Student: The target is a bacterial B3/B4 tRNA-binding domain-containing protein: MFEILHFRKSEKILSNKNLLEDVQATMQYIDDVLTGALYTRELLRMALDEMDWTGDIDSMRIIENRRYMYKGVKRGVAIDGNVSAYEYILEGLVRLQIGYDKRRIEAGILIVNSKRSDKSPLGTTADLIKAEIETLYPTIHLPVAVCLISTGEPILFDEEGNPYGSVSVSKDDNPAVEKATQG

The starting minibinder is: SIEEQLKKAKKELKKLKKKFNVDVDETYKKIKKNGSDDEDIAAFKAFARKGMRPIVKLNNKIQQLQQQL

The two are predicted to dock like this:
């Protein structure tokens, strides 16, 4: 399941660019692929590529001649975000705001994982996003659509509850990979 | 019936996602052991794309069946 929250007239901007249906279809594709998946960070990037959000290398740069890149750009709108925890919302918003201030993008789309694991007592909700964006005004003021998805736990067990394989996640090695093992 | 087809499709989707996760995990571990050169990364991406497509197709079928209820 996914939800799209529009701020600062982002819905009108996306509609004027004929992107509103593209964003809906993109979020549906992401929800289909990432729910219950392993390697959600890698799969997110491939899903964005499949939905034609990969522009040329220069259009993807947040700052000209720097290595900071959006995950996707289409018709002057950047799509970015992290399917990790709530605390990455500020980083994503700042990355989008920078490109907006430099006139590289006209609006942003931020993908946020509202529920990553059933074991997490805290999730990102629509109310928390609204409060965050209100608190960050005027520093964060760009037209932005925040797209909430819930990936949930990876589907790793058969009907008898046996694990298919083992996946380990290390904070030091790769923060993009997550596995919940229950047995 | 539509309800029987929907139940079958949802069960098939779960099975497909379980297999996809296992196959992706095996492929990722192979690349990590051998080091990640450009050929290995491209092979992983091609594999993952092939696995994503039938998942999306089956979800579209499930949505179509849900509309017929």
């Amino acid at each position: 399941m996914f939800e799209i929250l529009h701020f600062r007239k982002s819905e009108k901007i996306l509609s004027n660019k004929n992107l509103l249906e593209d964003v809906q279809a993109t979020m549906q594709y992401i929800d289909d692929v990432l729910t219950g998946a392993l390697y959600t960070r890698e799969l997110l990037r491939m899903a964005l590529d499949e939905m034609d959000w990969t522009g040329d290398i220069d259009s993807m740069r947040i700052i000209e001649n720097r290595r900071y890149m959006y995950k996707g750009v289409k018709r002057g709108v950047a799509i970015d975000g992290n399917v990790s925890a709530y605390e990455y919302i500020l980083e994503g918003l700042v990355r989008l705001q920078i490109g907006y201030d430099k006139r590289r993008i006209e609006a942003g789309i931020l993908i946020v994982n509202s529920k990553r694991s059933d074991k997490s007592p805290l999730g990102t909700t629509a109310d928390l996003i609204k409060a965050e964006i209100e608190t960050l005004y005027p520093t964060i003021h760009l037209p932005v659509a925040v797209c909430l998805i819930s990936t949930g736990e990876p589907i790793l067990f058969d009907e008898e509850g046996n694990p298919y394989g083992s996946v380990s996640v290390s904070k030091d090695d790769n923060p993009a990979v997550e596995k919940a093992t229950q047995g | 019936s539509i309800e029987e087809q929907l139940k079958k499709a949802k069960k098939e989707l779960k099975k497909l996602k379980k297999k996809f996760n296992v196959d992706v995990d095996e492929t990722y571990k192979k690349i990590k052991k051998n080091g990640s050169d450009d050929e290995d990364i491209a092979a992983f991406k091609a594999f993952a794309r092939k696995g994503m497509r039938p998942i999306v197709k089956l979800n579209n079928k499930i949505q179509q069946l849900q509309q017929q209820l």

All structures and effects on binding here are computed predictions, not measurements.

Which is predicted to bind more strongly, the starting design or p.Ala48Ser + p.Gln63Ala?

Tutor: In the binder's second helix, Ala48 rests against target Met46 and Gln63 hydrogen-bonds to target Gln28. The starting design is predicted to bind far more strongly. The mutant cannot be placed reliably, so its contacts offer no explanation.

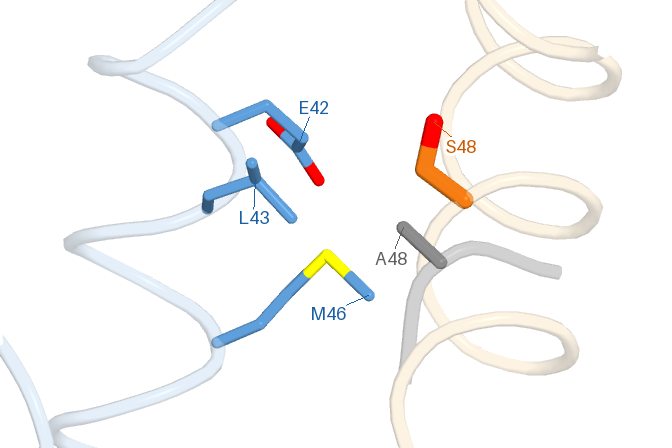
The p.Ala48Ser site, with the old side chain gray, the new one orange, and target Glu42, Leu43 and Met46 blue. Each close-up shows one of several predicted models, with close polar atoms joined by dashes; a bond that most other predictions lack is treated as absent in the text.

Student: Suppose p.Val22Ile + p.Met52Leu were introduced. What would happen?

Tutor: Val22, in the binder's first helix, touches target Tyr164, while Met52, in the second, meets target Val33, Leu43 and Met46. Predicted binding weakens sharply, and no dependable binding geometry emerges. Both replacements remain hydrophobic, so shape may matter at one site or both.

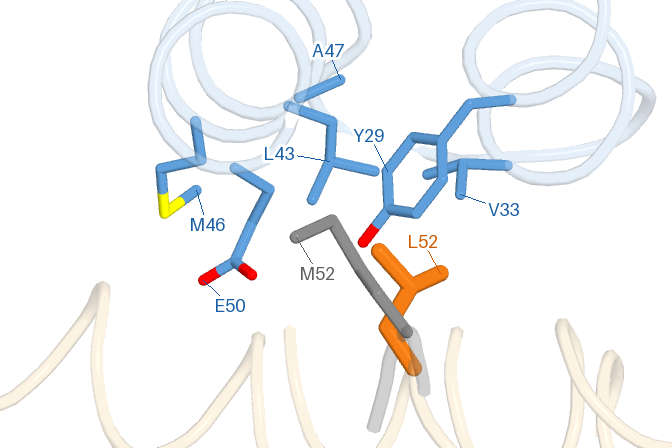
The p.Met52Leu mutation overlaid on the earlier pose, with target Tyr29, Val33, Leu43 and Met46.

Student: Would p.Val22Ala + p.Arg49Asp be predicted to mature affinity?

Tutor: Binder Val22 touches target Tyr164, and second-helix Arg49 forms salt bridges with target Asp49 and Glu50. Predicted affinity erodes severely. The mutant's placement is uncertain. An aspartate facing two acids could be repelled, though the smaller residue 22 may contribute.

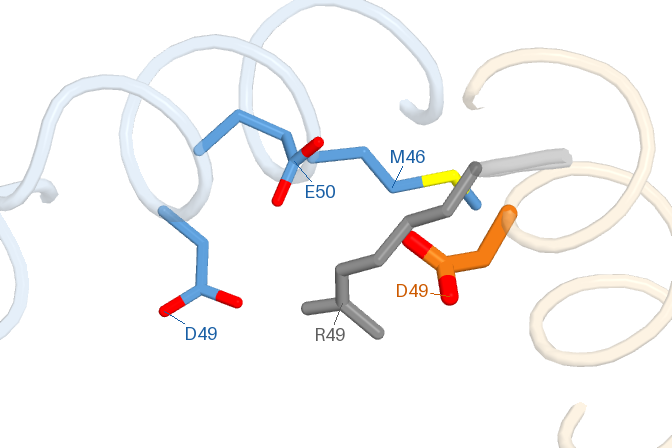
The p.Arg49Asp site with target Met46, Asp49 and Glu50.

Student: Is p.Gln63Arg expected to make it bind better?

Tutor: Binder Gln63 hydrogen-bonds to target Gln28. With arginine there, predicted binding goes up, making this the best design so far. Arg63 lies against target Gln28 and adds a salt bridge to target Asp32, so its reach and positive charge probably explain the gain.

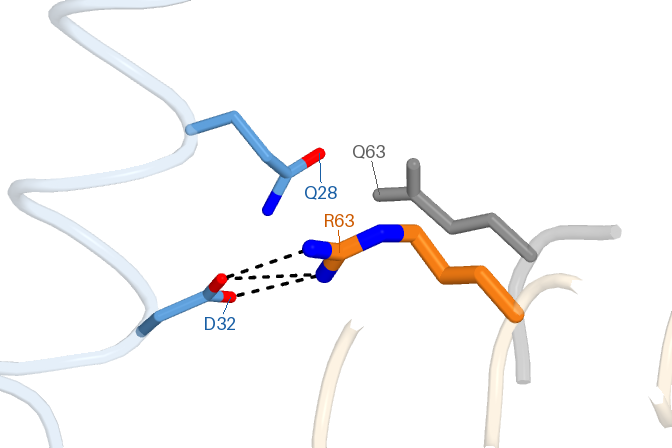
The p.Gln63Arg site with target Gln28 and Asp32.

Student: How does p.Asn21Ser + p.Tyr28Lys rank against that design?

Tutor: In the binder's first helix, Asn21 hydrogen-bonds to the backbone of target Gly36, Leu38 and Ile155, and Tyr28 touches target Tyr39 and Glu42. The best design so far is predicted to bind far more strongly. The binder shifts, and Ser21 touches only target Phe157. Lys28 still meets target Tyr39 and forms a salt bridge with Glu42. Serine may be too short to maintain the backbone bonds, though its effect is not isolated.

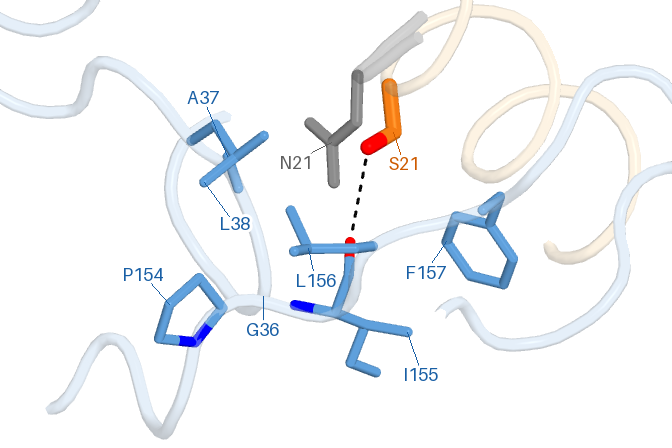
The p.Asn21Ser site with target Gly36, Leu38, Ile155 and Phe157.

Student: What would happen with p.Thr27Gln + p.Asn59Ser?

Tutor: The binder's first-helix Thr27 has no lasting target contact, and second-helix Asn59 touches target Asp32. Binding is predicted to improve, and both mutations carry forward. Gln27 likewise has no lasting partner, Ser59 still touches target Asp32, and binder Val22 loses target Tyr164. These contacts don't explain the gain.

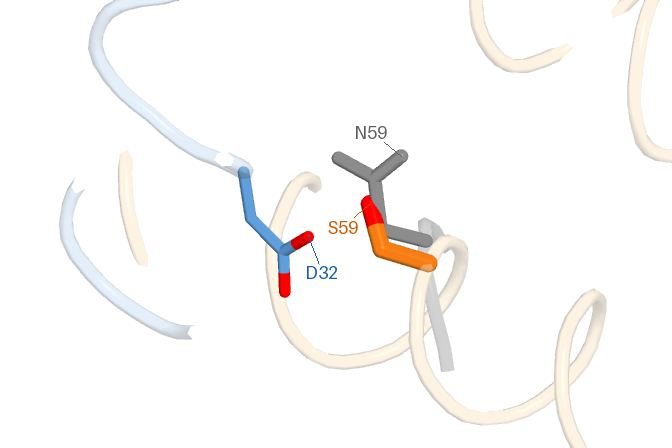
The p.Asn59Ser site with target Asp32.

Student: Would p.Lys29Arg + p.Arg63Ala be expected to mature affinity?

Tutor: The binder's first-helix Lys29 grazes target Val167 and Ser168, while Arg63 engages target Gln28 and Asp32. Modelled affinity erodes. Arg29 meets target Ser168, and binder Lys11 and Lys18 gain contacts, but Ala63 holds none. Losing the salt bridge plausibly outweighs those additions.

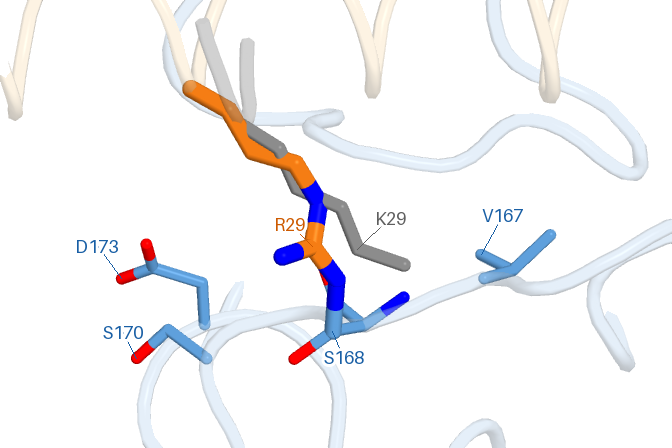
The p.Lys29Arg site with target Val167 and Ser168.

Student: Does p.Asp25Glu + p.Ser59Lys improve predicted binding?

Tutor: The binder's first-helix Asp25 touches target Leu38 and hydrogen-bonds to Tyr39, while Ser59 touches target Asp32. The mutant is predicted to bind much worse. Glu25 and Lys59 still touch target Tyr39 and Asp32, respectively, but the binder shifts and its Lys17 leaves target Ile155. Either longer side chain may crowd the interface.

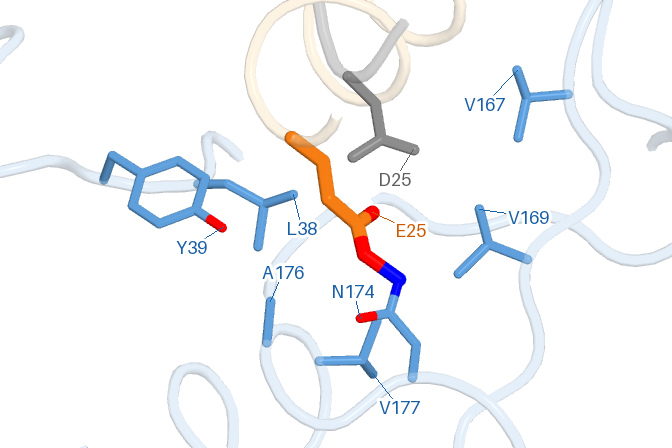
The p.Asp25Glu site with target Leu38, Tyr39 and Val167.

Student: Which has stronger predicted binding, p.Asp25Met + p.Lys45Leu or the best design so far?

Tutor: Binder Asp25 meets target Leu38 and Tyr39, and second-helix Lys45 lies against target Met46. The best design so far is predicted to bind much more strongly. The mutant docks differently, with Met25 against target Leu90, Leu136, Thr139 and Ile140, and Leu45 against target Tyr68 and Ile98. Trading charges for hydrophobic groups may favor another surface.

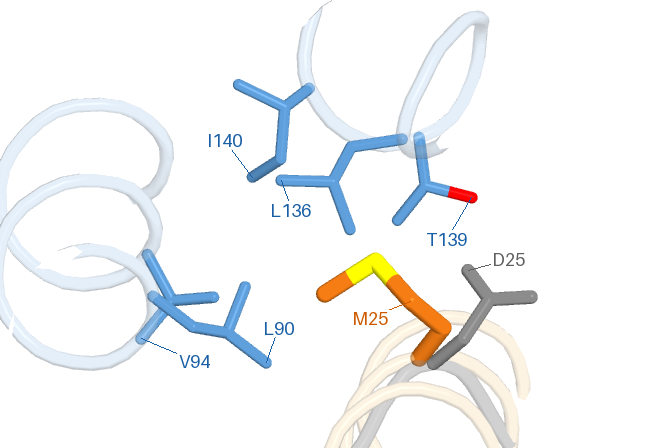
The p.Asp25Met site, with the old binder overlaid on the new pose, near target Leu90, Leu136, Thr139 and Ile140.

Student: Suppose p.Lys18Ala + p.Tyr28Lys were introduced. What then?

Tutor: The binder's first-helix Lys18 touches target Ile155, and Tyr28 touches target Tyr39. Predicted binding improves, and both mutations join the best design so far. Ala18 nestles against target Ile155 and Tyr164, while Lys28 keeps target Tyr39 and adds a salt bridge to Glu42. Binder Val22 also regains target Tyr164. Closer packing and charge pairing may both help, which casts more suspicion on Ser21 in the earlier Lys28 mutant.

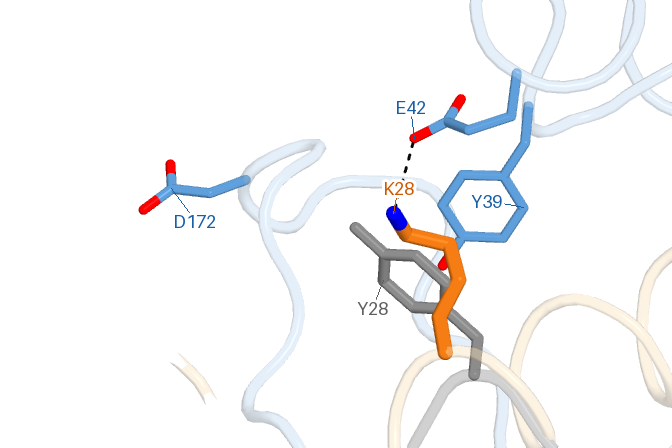
The p.Tyr28Lys site with target Tyr39 and Glu42.

Student: Is p.Val24Tyr predicted to be affinity-maturing?

Tutor: The binder's first-helix Val24 touches target Tyr39. Predicted affinity stays about flat, so valine remains. Tyr24 reaches target Tyr39, Leu43 and Met46 and hydrogen-bonds to Glu42, but binder Lys45 and Met52 lose contacts. The gains and losses may cancel.

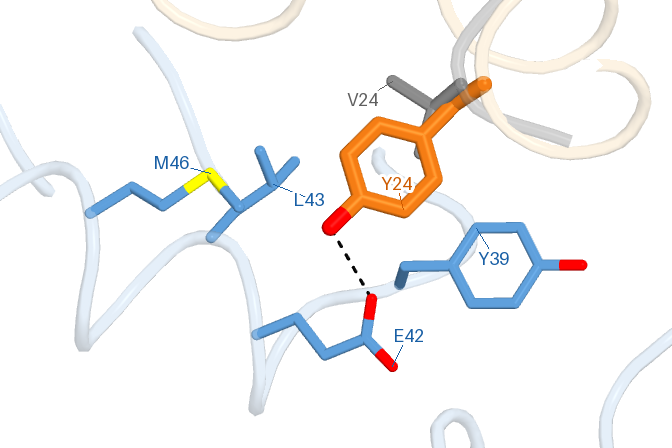
The p.Val24Tyr site with target Tyr39, Glu42, Leu43 and Met46.

Student: Does p.Asp25Ala give better modelled binding?

Tutor: Binder Asp25 now touches target Val167 and hydrogen-bonds to Tyr39. Predicted binding stays about the same, and the mutation is not kept. Ala25 touches both residues without the hydrogen bond, suggesting that bond is dispensable. The earlier Glu25 and Met25 mutants may instead suffer from bulk or their accompanying mutations.

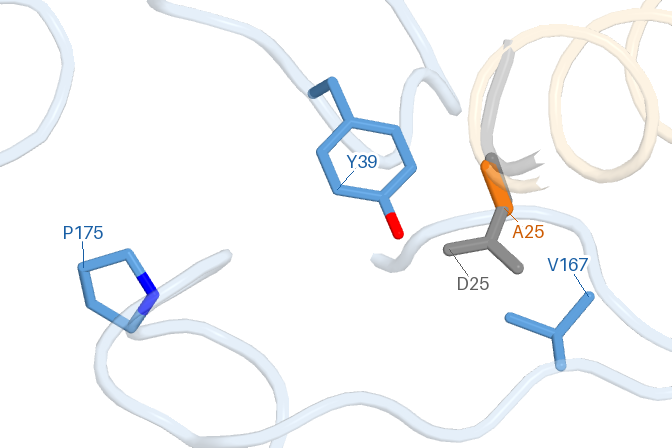
The p.Asp25Ala site with target Tyr39 and Val167.

Student: How does p.Phe44Ile + p.Arg53Met rank?

Tutor: In the binder's second helix, Phe44 lies against target Glu42 and Met46, and Arg53 forms a salt bridge with target Glu50. The best design so far is predicted to bind far more strongly. The mutant shifts, with Ile44 making no lasting contact and Met53 only brushing target Met46. Lost aromatic packing, lost charge pairing or both could be responsible.

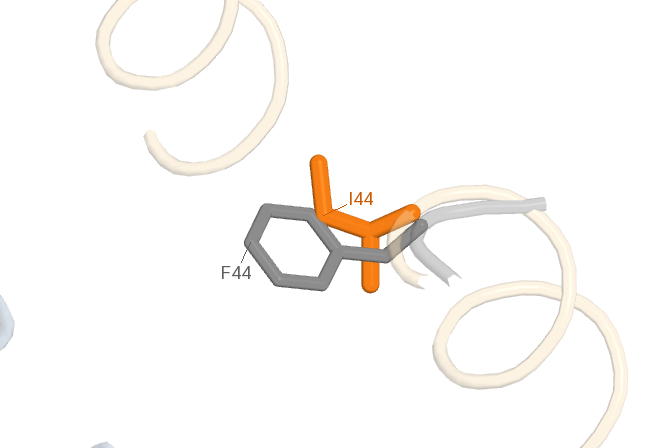
The p.Phe44Ile site, with the old binder overlaid on the new pose.

Student: What would p.Lys32Arg do?

Tutor: Lys32 sits in a binder loop without a steady target partner. Little change in binding is predicted, so lysine stays. Arg32 also lacks a partner and preserves the charge, which probably explains the result, although binder Lys11 gains a salt bridge to target Glu159.

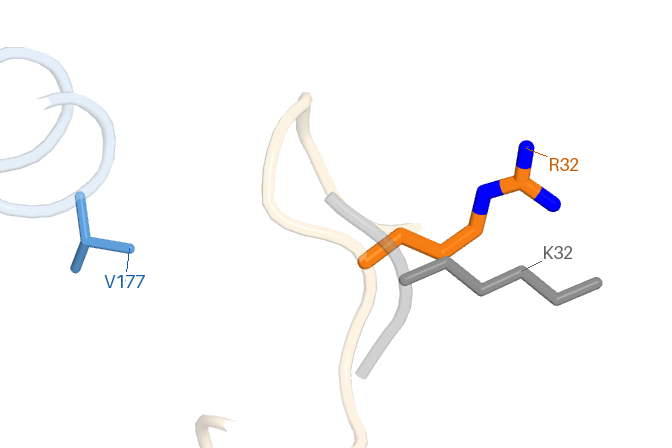
The p.Lys32Arg site with target Val177.

Student: Would p.Val56Asp + p.Arg63Tyr raise the computed affinity?

Tutor: The binder's second-helix Val56 rests on target Tyr29, and Arg63 engages target Gln28 and Asp32. Predicted affinity erodes severely. No reliable complex emerges, but putting a charge against an aromatic ring and removing a salt bridge are both plausible costs.

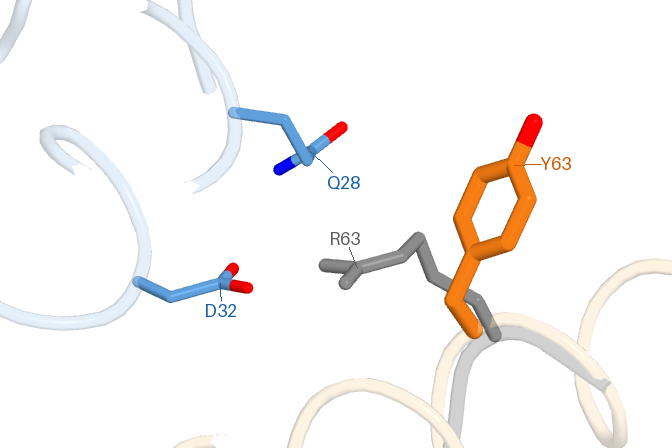
The p.Arg63Tyr mutation overlaid on the earlier pose, with target Gln28 and Asp32.

Student: Which design is best overall?

Tutor: The one carrying p.Lys18Ala + p.Thr27Gln + p.Tyr28Lys + p.Asn59Ser + p.Gln63Arg. It has a confidently modelled interface and far better predicted binding than the start: SIEEQLKKAKKELKKLKAKFNVDVDEQKKKIKKNGSDDEDIAAFKAFARKGMRPIVKLSNKIRQLQQQL

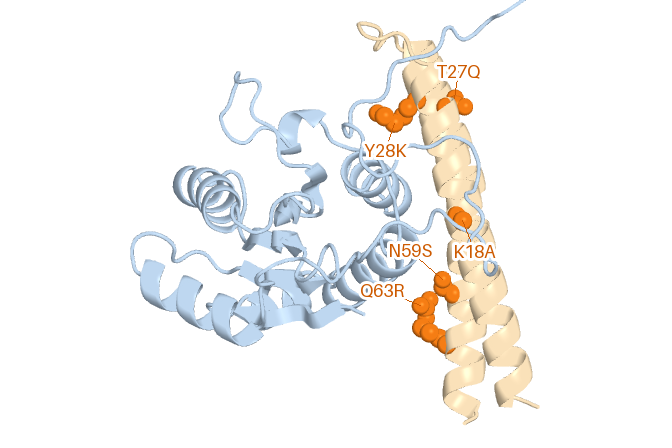
The final complex, with the target pale blue, the binder pale orange and side chains that differ from the start as orange spheres.

Student: What does this target want from a binder?

Tutor: The predictions favor positive side chains facing its acids: binder Lys28 at target Glu42, Arg49 and Arg53 around target Glu50, and Arg63 at target Asp32. Only Arg63's benefit is isolated by a single mutation.

On the binder's first helix, they favor keeping Lys17 and Asn21 for hydrogen bonds to the target backbone, with compact Ala18 and Val22 against target Tyr164. Binder position 25 accepts aspartate or alanine, and extra bulk at 24 brings no clear gain. On the second helix, they favor hydrophobic Phe44, Ala48, Met52 and Val56 over the target patch spanning Met46 and Tyr29.

Paired mutations suggest avoiding a shorter residue at binder position 21, acids at 49 or 56, longer residues at 25 and 59, and hydrophobic replacements for the charges at 45, 53 or 63.